A protein surface that mixes positive and negative charges with aromatic rings poses an awkward chemical problem. Charged groups are comfortable in water, so a binder that covers them must offer well-placed partners in return, while also fitting against the rings. The site here, on a DUF2188 domain-containing protein from Hyphomicrobiales, was such a surface, and the binder was an antibody Fv.

Target sequence: MTKFDYTIEAGLFPGKKSLRSQGVRYKRFETAAEAVRFAIEEMPSSQLRGSVMEVDEARFDDKQIRVLYDSCDFPLSRR

Starting antibody: VH: EVQLVESGGGLVQPGGSLRLSCAASGFTISDYLIHWVRQAPGKGLEWVASIYKAVDYKYYADSVKGRFTISADTSKNTAYLQMNSLRAEDTAVYYCAREELGRGSFAFQYWGQGTLVTVSS VL: DIQMTQSPSSLSASVGDRVTITCRASQSVYKFLAWYQQKPGKAPKLLIYSASSLQSGVPSRFSGSRSGTDFTLTISSLQPEDFATYYCQQNVDIPYTFGQGTKVEIK

In silico complex, binder last:
Amino acid sequence: MTKFDYTIEAGLFPGKKSLRSQGVRYKRFETAAEAVRFAIEEMPSSQLRGSVMEVDEARFDDKQIRVLYDSCDFPLSRR
Amino acid sequence: EVQLVESGGGLVQPGGSLRLSCAASGFTISDYLIHWVRQAPGKGLEWVASIYKAVDYKYYADSVKGRFTISADTSKNTAYLQMNSLRAEDTAVYYCAREELGRGSFAFQYWGQGTLVTVSS
Amino acid sequence: DIQMTQSPSSLSASVGDRVTITCRASQSVYKFLAWYQQKPGKAPKLLIYSASSLQSGVPSRFSGSRSGTDFTLTISSLQPEDFATYYCQQNVDIPYTFGQGTKVEIK
């Protein structure tokens, strides 16, 4: 079983292209943990569907992001 | 060997249109974020648009939103920038660049040679 | 949007000089700051990524550093081939923004 590395750099591509310039836009994070927390805690729920997190060569959809957030291994404080 | 080659630049009147191409070799274009960056004569660099075909992502600078359309054709391993309603301030050398993955901290390591777009009445 | 303020806009220096160029971000960009060198008629060339990591093939006289939102490119001993324009770029958030550039000229 390959354990997910929450500490490496990540990019987050929000789902549903905004019809306006005000949605959350593509962002980079120093760690995947920060990207996961941002996606779940700060991103509008309308954008979480269809989101992709890129961590090195791997891509994670919104369901996988949720699993990583809910994991007992998640290393950041949740709100 | 990773290479990017731009083409399609030229002289056009205000209000006209041009389509730029960015042909990629040595990698699959859909697996990377591809950017268009422009540089007006004697000026600095300005990001214009990005495409990440594998995740169906496109984004534009406010200065070109609604006028420019970025796209990619995976079968030709080529990205495109369709430029409509061109203005004098769009005059620039247009570069395409490949963003590196997380190991390269998303820096733009590979650039094409640029293609000149001149918008003049 | 994140503004990148680069200074100075130009400088004159002699071969062998230590040259320092500063870039300030209007908000946190973490370590996602790159430095590029551009010579007339050429595409930009990546020098530094991740604020301080030297790109492969780039001479060790180039270095980058970070203090909060202030970033510095240093050329420890300027060489004739280093006379060029240098740009910083934040690559944490779109729109990606470049500094205005610093032209390094022969004194």
């Amino acid at each position: 079983m390959t354990k997910f590395d929450y500490t490496i750099e990540a990019g987050l591509f929000p789902g549903k292209k905004s019809l306006r310039s005000q949605g959350v836009r593509y962002k980079r994070f120093e760690t995947a943990a920060e990207a996961v927390r941002f996606a779940i805690e700060e991103m509008p729920s309308s954008q979480l569907r269809g989101s992709v997190m890129e961590v090195d060569e791997a891509r994670f959809d919104d369901k996988q992001i949720r699993v990583l957030y809910d994991s007992c291994d998640f290393p950041l404080s949740r709100r | 060997e990773v290479q990017l080659v731009e083409s399609g630049g030229g002289l056009v009147q205000p209000g006209g249109s041009l389509r730029l191409s960015c042909a990629a070799s040595g990698f699959t274009i859909s697996d990377y974020l591809i950017h268009w960056v422009r540089q007006a004569p004697g000026k600095g660099l300005e990001w214009v648009a990005s495409i990440y075909k594998a995740v169906d992502y496109k984004y534009y600078a406010d200065s070109v939103k609604g006028r420019f359309t970025i796209s990619a054709d995976t079968s030709k391993n080529t990205a495109y920038l369709q430029m409509n309603s061109l203005r004098a301030e769009d005059t620039a050398v247009y570069y395409c660049a490949r963003e590196e993955l997380g190991r390269g901290s998303f820096a733009f390591q590979y650039w094409g040679q640029g293609t000149l777009v001149t918008v003049s009445s | 949007d994140i503004q990148m303020t680069q200074s100075p806009s130009s400088l004159s220096a002699s071969v062998g000089d230590r040259v320092t160029i500063t870039c300030r971000a209007s908000q946190s960009v973490y370590k996602f700051l790159a430095w590029y060198q551009q010579k007339p008629g050429k595409a930009p060339k990546l020098l530094i990524y991740s604020a301080s990591s030297l790109q492969s093939g780039v001479p060790s006289r180039f270095s980058g550093s970070r203090s909060g939102t202030d970033f510095t490119l240093t050329i420890s001993s300027l060489q004739p081939e280093d006379f060029a324009t240098y740009y910083c770029q934040q690559n944490v958030d779109i729109p990606y923004t470049f500094g205005q550039g610093t032209k390094v000229e022969i004194k």

All structures and binding outcomes described here were predicted by computer, and none was measured in an experiment. Antibody residues are marked HC (heavy chain) or LC (light chain) and numbered sequentially along each chain, not by an antibody numbering scheme. Each mutant was made from the current lead, initially the starting antibody, and compared with it.

The first mutant combined HC Asp31Glu with HC Tyr52Pro. The aspartate had formed a salt bridge with target Arg59, while the tyrosine lay against target Phe13 and Glu54 and hydrogen-bonded to Glu54 and Arg59. Predicted binding was essentially unchanged, and neither change was kept. The glutamate only grazed Arg59, and the proline retained just the Phe13 contact. A new salt bridge from HC Lys53 to target Glu54 may have offset the losses.

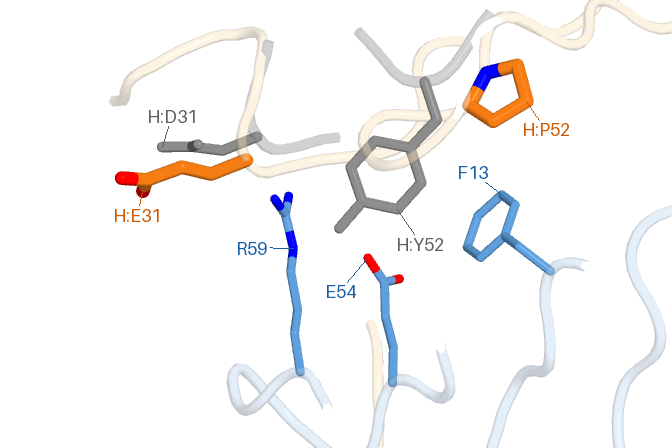
HC Tyr52Pro and HC Asp31Glu with target Phe13, Glu54 and Arg59; in close-ups, old side chains are gray, new ones orange and target residues blue. Here and below, any dashes link polar atoms that lie close in one sampled model; a bond that most other predictions lack is treated as absent in the text.

HC Glu99Ile replaced a CDR-H3 carboxylate that formed a salt bridge with target Arg28. The change was predicted to diminish binding and was dropped. The mutant could not be placed reliably on the target, so its contacts were unknown, but isoleucine plausibly left the arginine without a countercharge.

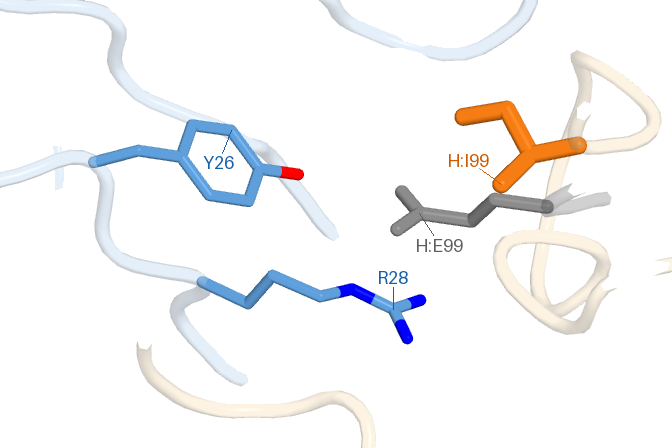
HC Glu99Ile with target Tyr26 and Arg28.

LC Tyr30Lys altered a CDR-L1 ring that rested against target Glu30. The modelled interaction got stronger, and this mutant became the current lead. The lysine also lay against Glu30, while neighbouring LC Lys31 gained contact with that glutamate, including a backbone hydrogen bond. HC Leu101 also reached target Asp56. Positive charge probably suited the acidic surroundings, although the new lysine formed no salt bridge.

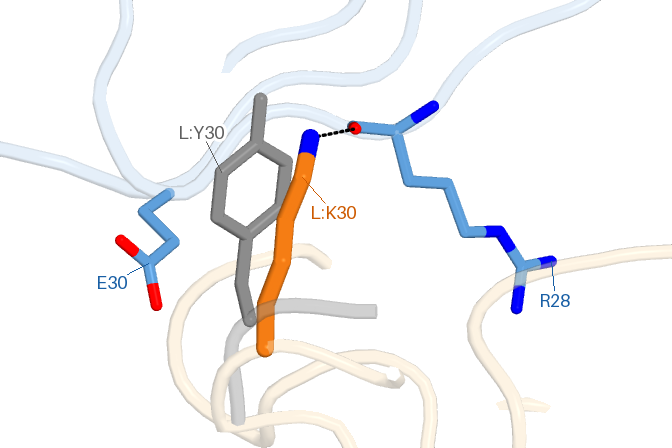
LC Tyr30Lys with target Arg28 and Glu30.

HC Asp31Tyr changed the CDR-H1 residue that held target Arg59 through a salt bridge and a backbone hydrogen bond. Expected affinity stayed about level, so the aspartate remained. The tyrosine leaned against Arg59 instead, perhaps trading charge pairing for surface contact. Elsewhere, LC Ile94 gained a backbone hydrogen bond to target Arg25, and HC Tyr52 stopped nestling against target Glu54.

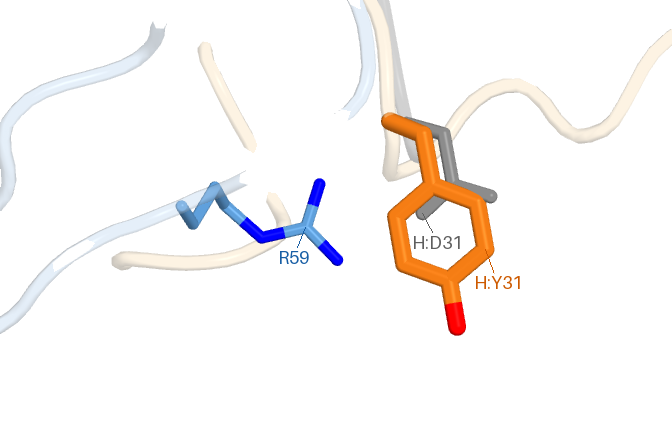
HC Asp31Tyr with target Arg59.

HC Asp31Gly removed the side chain of that same partner of target Arg59. This made little difference to predicted binding and was not adopted. Glycine merely brushed target Glu54 and Arg59. Since both a large ring and no side chain were tolerated, the salt bridge probably contributed little, a reminder that a visible contact need not be an important one.

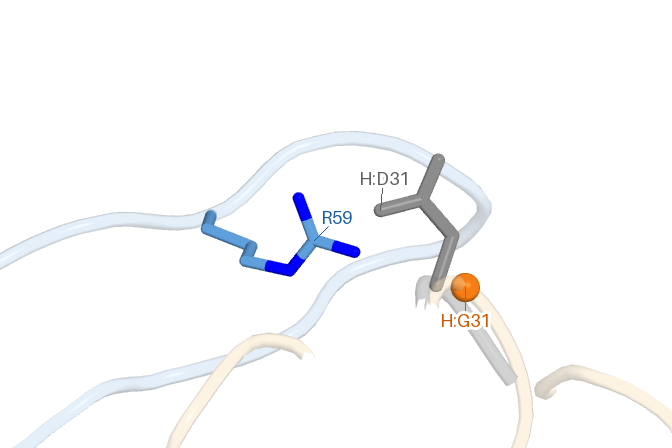
HC Asp31Gly with target Arg59.

HC Tyr57Pro was paired with LC Phe32Tyr. The CDR-H2 tyrosine had lain against target Phe13 and Tyr26, and the CDR-L1 phenylalanine against target Glu9, Arg28, Phe29 and Glu30. The pair was expected to reduce affinity sharply and was discarded. No dependable bound arrangement emerged. Proline might have cost aromatic contact or distorted its loop, and the added hydroxyl might have crowded a close fit, but the effects could not be separated.

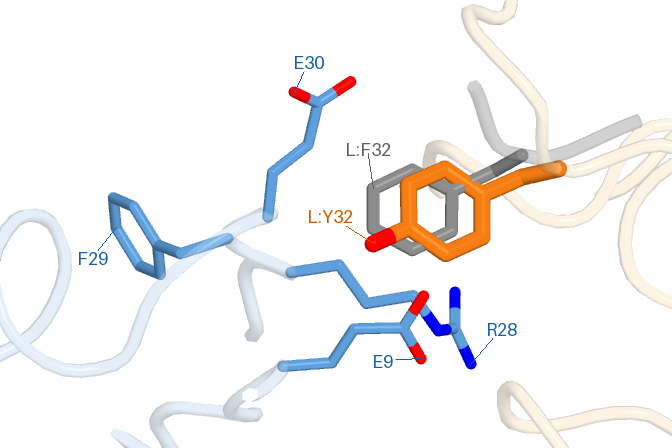
LC Phe32Tyr with target Glu9, Arg28, Phe29 and Glu30.

Another mutant joined HC Tyr57His, at the ring touching target Phe13 and Tyr26, with LC Ile94Leu, at a CDR-L3 residue lacking consistent target contact in the current lead. The modelled interaction weakened, and both were set aside. Again the binding geometry was uncertain. Smaller, more polar histidine may have covered the target's rings less well, though the leucine could also have been responsible.

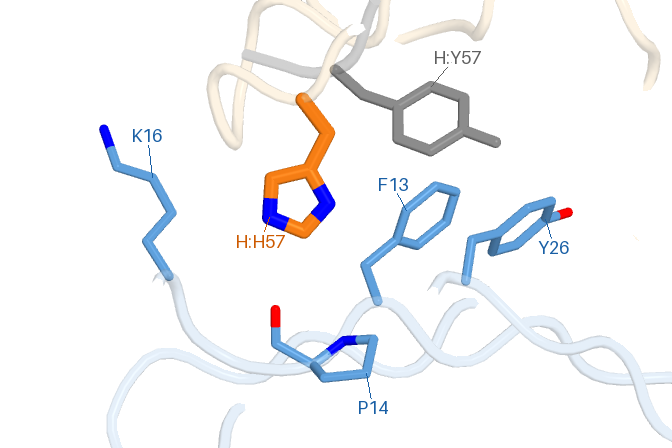
HC Tyr57His with target Phe13, Pro14, Lys16 and Tyr26.

HC Ser105Ile replaced a CDR-H3 residue that hydrogen-bonded to target Glu9. Predicted binding held roughly steady, and the serine stayed. Isoleucine made no lasting target contact, HC Leu101 left target Asp56 and Glu57, and HC Glu100 approached the like-charged Glu57, while HC Tyr52 gained contact with target Arg59. The serine's hydrogen bond appeared dispensable.

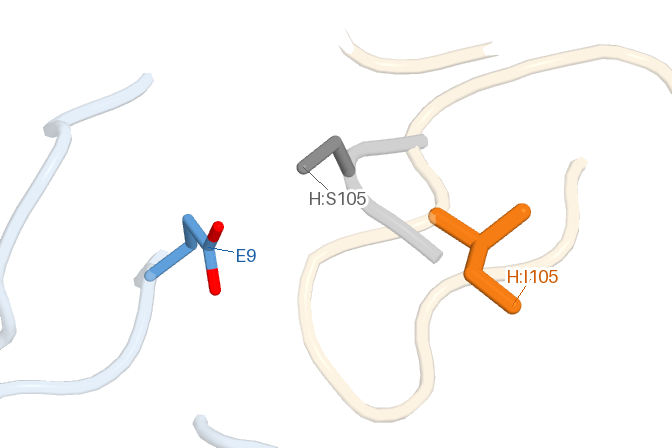
HC Ser105Ile with target Glu9.

HC Glu99Asp and HC Gly102Arg were made together in CDR-H3. The glutamate had paired with target Arg28, whereas the glycine scarcely reached target Glu9 and Asp56. The combination was predicted to boost binding and became the current lead. The shorter aspartate preserved the Arg28 salt bridge. The arginine formed one with target Glu54 and lay along Asp56 and Glu57, despite the nearby positive charge of target Arg59. HC Leu101 and HC Arg103 lost contacts with this acidic patch, while HC Tyr57 and LC Val92 gained hydrogen bonds to the target backbone and LC Asp1 paired with target Arg25. Charge complementarity was a plausible explanation, but neither change could take sole credit.

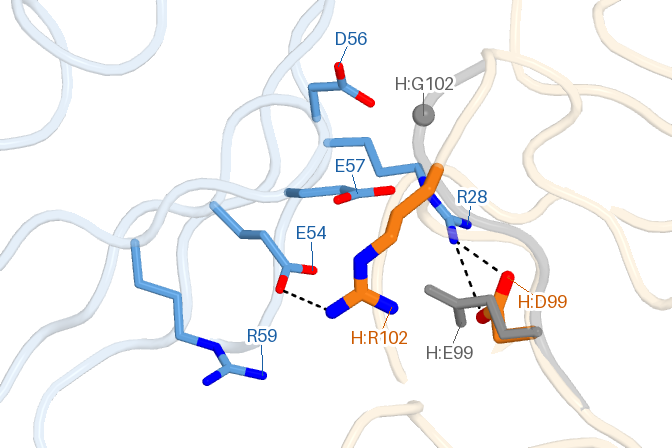
HC Gly102Arg and HC Glu99Asp, with the old binder laid onto the new pose, beside target Arg28, Glu54, Asp56, Glu57 and Arg59.

HC Tyr59Gly removed a CDR-H2 ring that lay against target Arg25 and hydrogen-bonded to it. Expected affinity fell, so the tyrosine was retained. Glycine made no persistent contact, and although HC Asp62 paired with Arg25, positively charged HC Lys65 also came close. Hydrogen bonds from HC Tyr57 and LC Ile94 to the backbone of target Tyr26 disappeared, as did the HC Asp31 salt bridge. The ring may therefore have steadied the surrounding interface as well as holding the arginine.

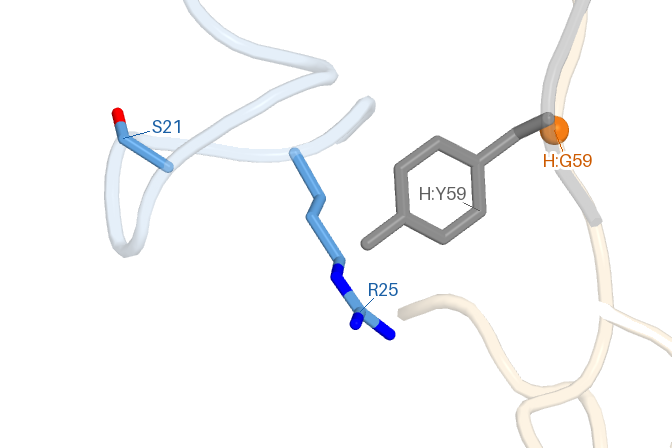
HC Tyr59Gly with target Ser21 and Arg25.

HC Arg102His changed the residue that bridged to target Glu54 and touched Asp56 and Glu57, near Arg59. The modelled interaction became weaker, and the arginine stayed. Of those contacts, histidine kept only Glu57. Shorter and mostly uncharged at neutral pH, it probably could not serve the acidic patch as well. This supported a contribution from arginine in the earlier pair, without settling the role of HC Asp99.

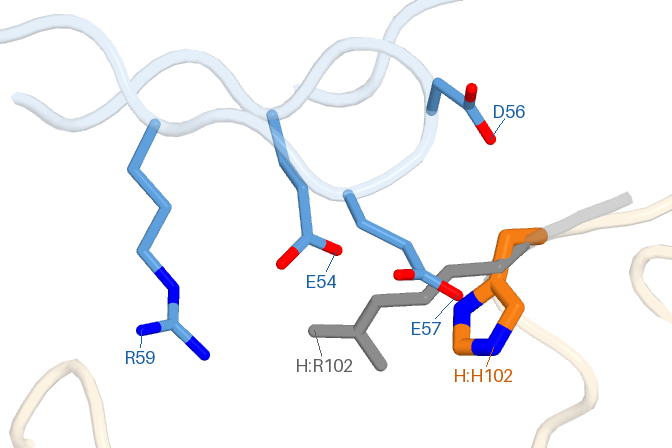
HC Arg102His with target Glu54, Asp56, Glu57 and Arg59.

LC Ile94Leu was next combined with LC Pro95Asp. In the current lead, the isoleucine touched target Tyr26 and used its backbone to hydrogen-bond with Arg25 and Tyr26, while the proline rested against Arg25. This mutant was predicted to diminish binding and was not pursued. The aspartate formed a salt bridge with Arg25, but LC Asp1 lost its own. The leucine touched Arg25 without the former hydrogen bonds, and HC Tyr57 lost its bond to Tyr26. Either change may have disturbed the shape of CDR-L3, outweighing the new charge pair.

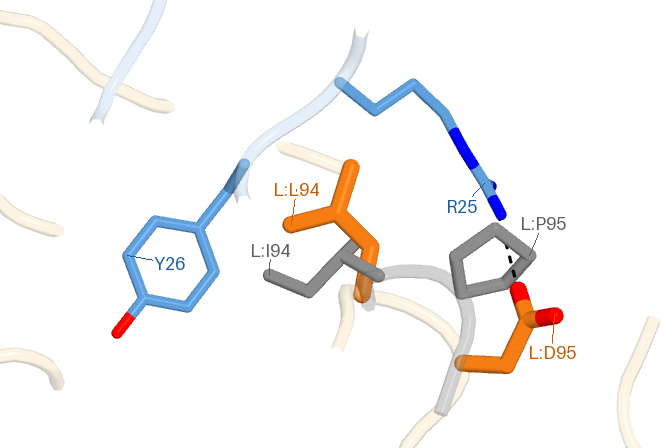
LC Ile94Leu and LC Pro95Asp with target Arg25 and Tyr26.

LC Asp93Glu lengthened a CDR-L3 side chain that formed a salt bridge with target Lys27. It was expected to enhance affinity, and the mutant became the current lead. Glutamate preserved the bridge and also lay against the lysine, although LC Val92 lost some contact with target Arg28. The extra methylene probably added nonpolar contact without sacrificing charge pairing.

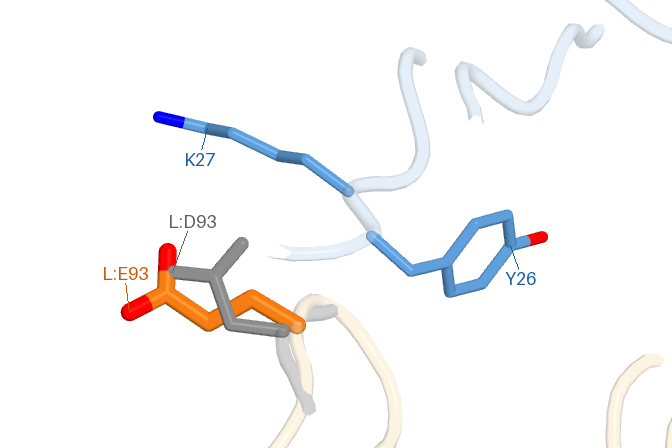
LC Asp93Glu with target Tyr26 and Lys27.

HC Lys58Thr altered a CDR-H2 residue with no regular target contact. Predicted binding hardly moved, and the lysine was kept. Threonine also stayed clear of the target, which probably explained the indifference.

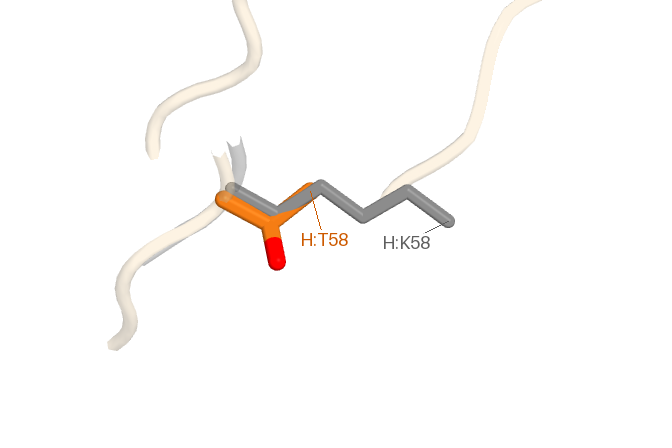
HC Lys58Thr, with no target residue close enough to draw.

HC Asp99Tyr put a ring in place of the carboxylate paired with target Arg28. The modelled interaction got much weaker, and the change was rejected. Tyrosine only skimmed the arginine, LC Tyr96 lost its hydrogen bond to it, and HC Leu33 lost contact with target Tyr26. Together with the earlier isoleucine, this suggested that the position needed negative charge, with the ring's bulk perhaps disrupting its neighbours too.

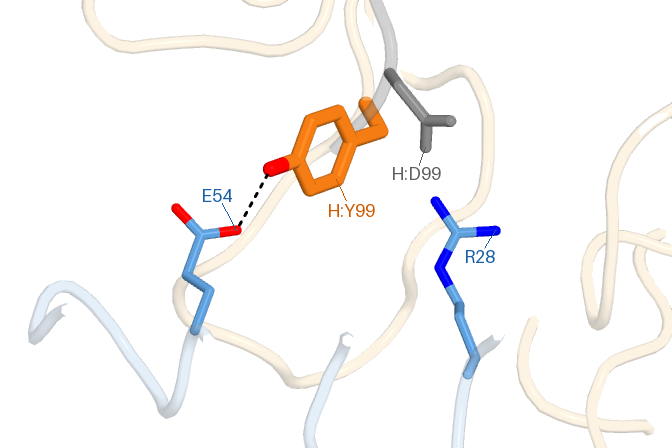
HC Asp99Tyr with target Arg28 and Glu54.

LC Val29Ile enlarged a CDR-L1 residue that did not consistently touch the target. Expected affinity was much the same, and valine remained. Isoleucine did not engage the target either, so its added carbon apparently offered nothing to the interface.

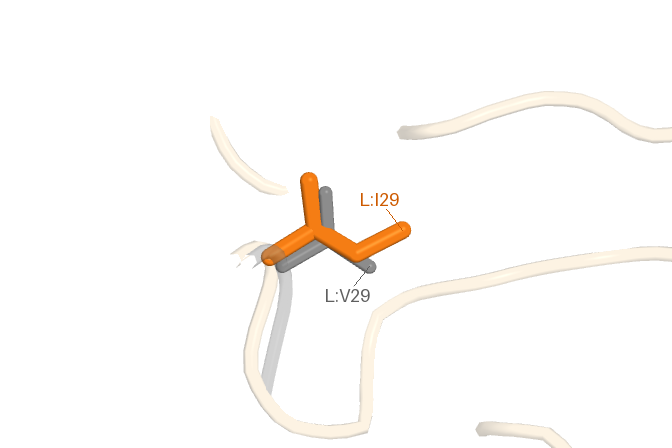
LC Val29Ile, with no target residue close enough to draw.

The best design overall carried LC Tyr30Lys, HC Glu99Asp, HC Gly102Arg and LC Asp93Glu. It was predicted to bind far more strongly than the starting antibody, with a confidently modelled interface.

Final antibody: VH: EVQLVESGGGLVQPGGSLRLSCAASGFTISDYLIHWVRQAPGKGLEWVASIYKAVDYKYYADSVKGRFTISADTSKNTAYLQMNSLRAEDTAVYYCARDELRRGSFAFQYWGQGTLVTVSS VL: DIQMTQSPSSLSASVGDRVTITCRASQSVKKFLAWYQQKPGKAPKLLIYSASSLQSGVPSRFSGSRSGTDFTLTISSLQPEDFATYYCQQNVEIPYTFGQGTKVEIK

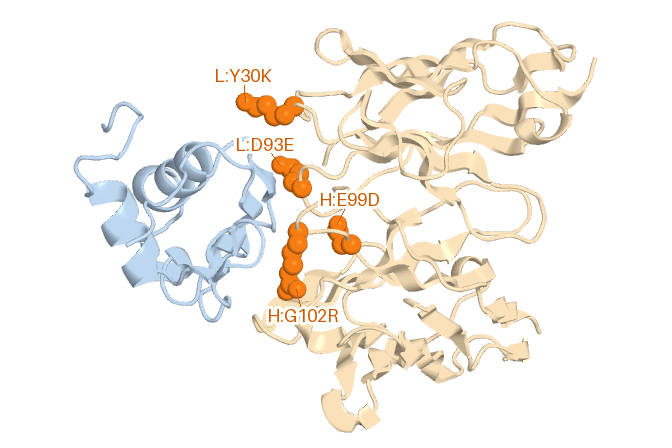
The whole final complex, with the target pale blue, the binder pale orange and side chains that differ from the start as orange spheres.

For this target, the predictions favored matching charge patch by patch. They called for a carboxylate at HC 99 facing target Arg28, arginine at HC 102 reaching target Glu54, lysine at LC 30 beside target Glu30, and the longer glutamate at LC 93 along target Lys27. They also favored tyrosine at HC 59 against target Arg25. Less certainly, because these were changed only in pairs, they supported keeping HC Tyr57 against target Phe13 and Tyr26, LC Phe32 against target Arg28 through Glu30, and LC Ile94 and LC Pro95 along target Arg25 and Tyr26. HC 31, HC 58, HC 105 and LC 29 tolerated the substitutions tried. The moves to avoid were putting an uncharged residue at HC 99, swapping the arginine at HC 102 for histidine, stripping away the contacting rings at HC 57 and HC 59, and gaining a salt bridge at the expense of backbone hydrogen bonds.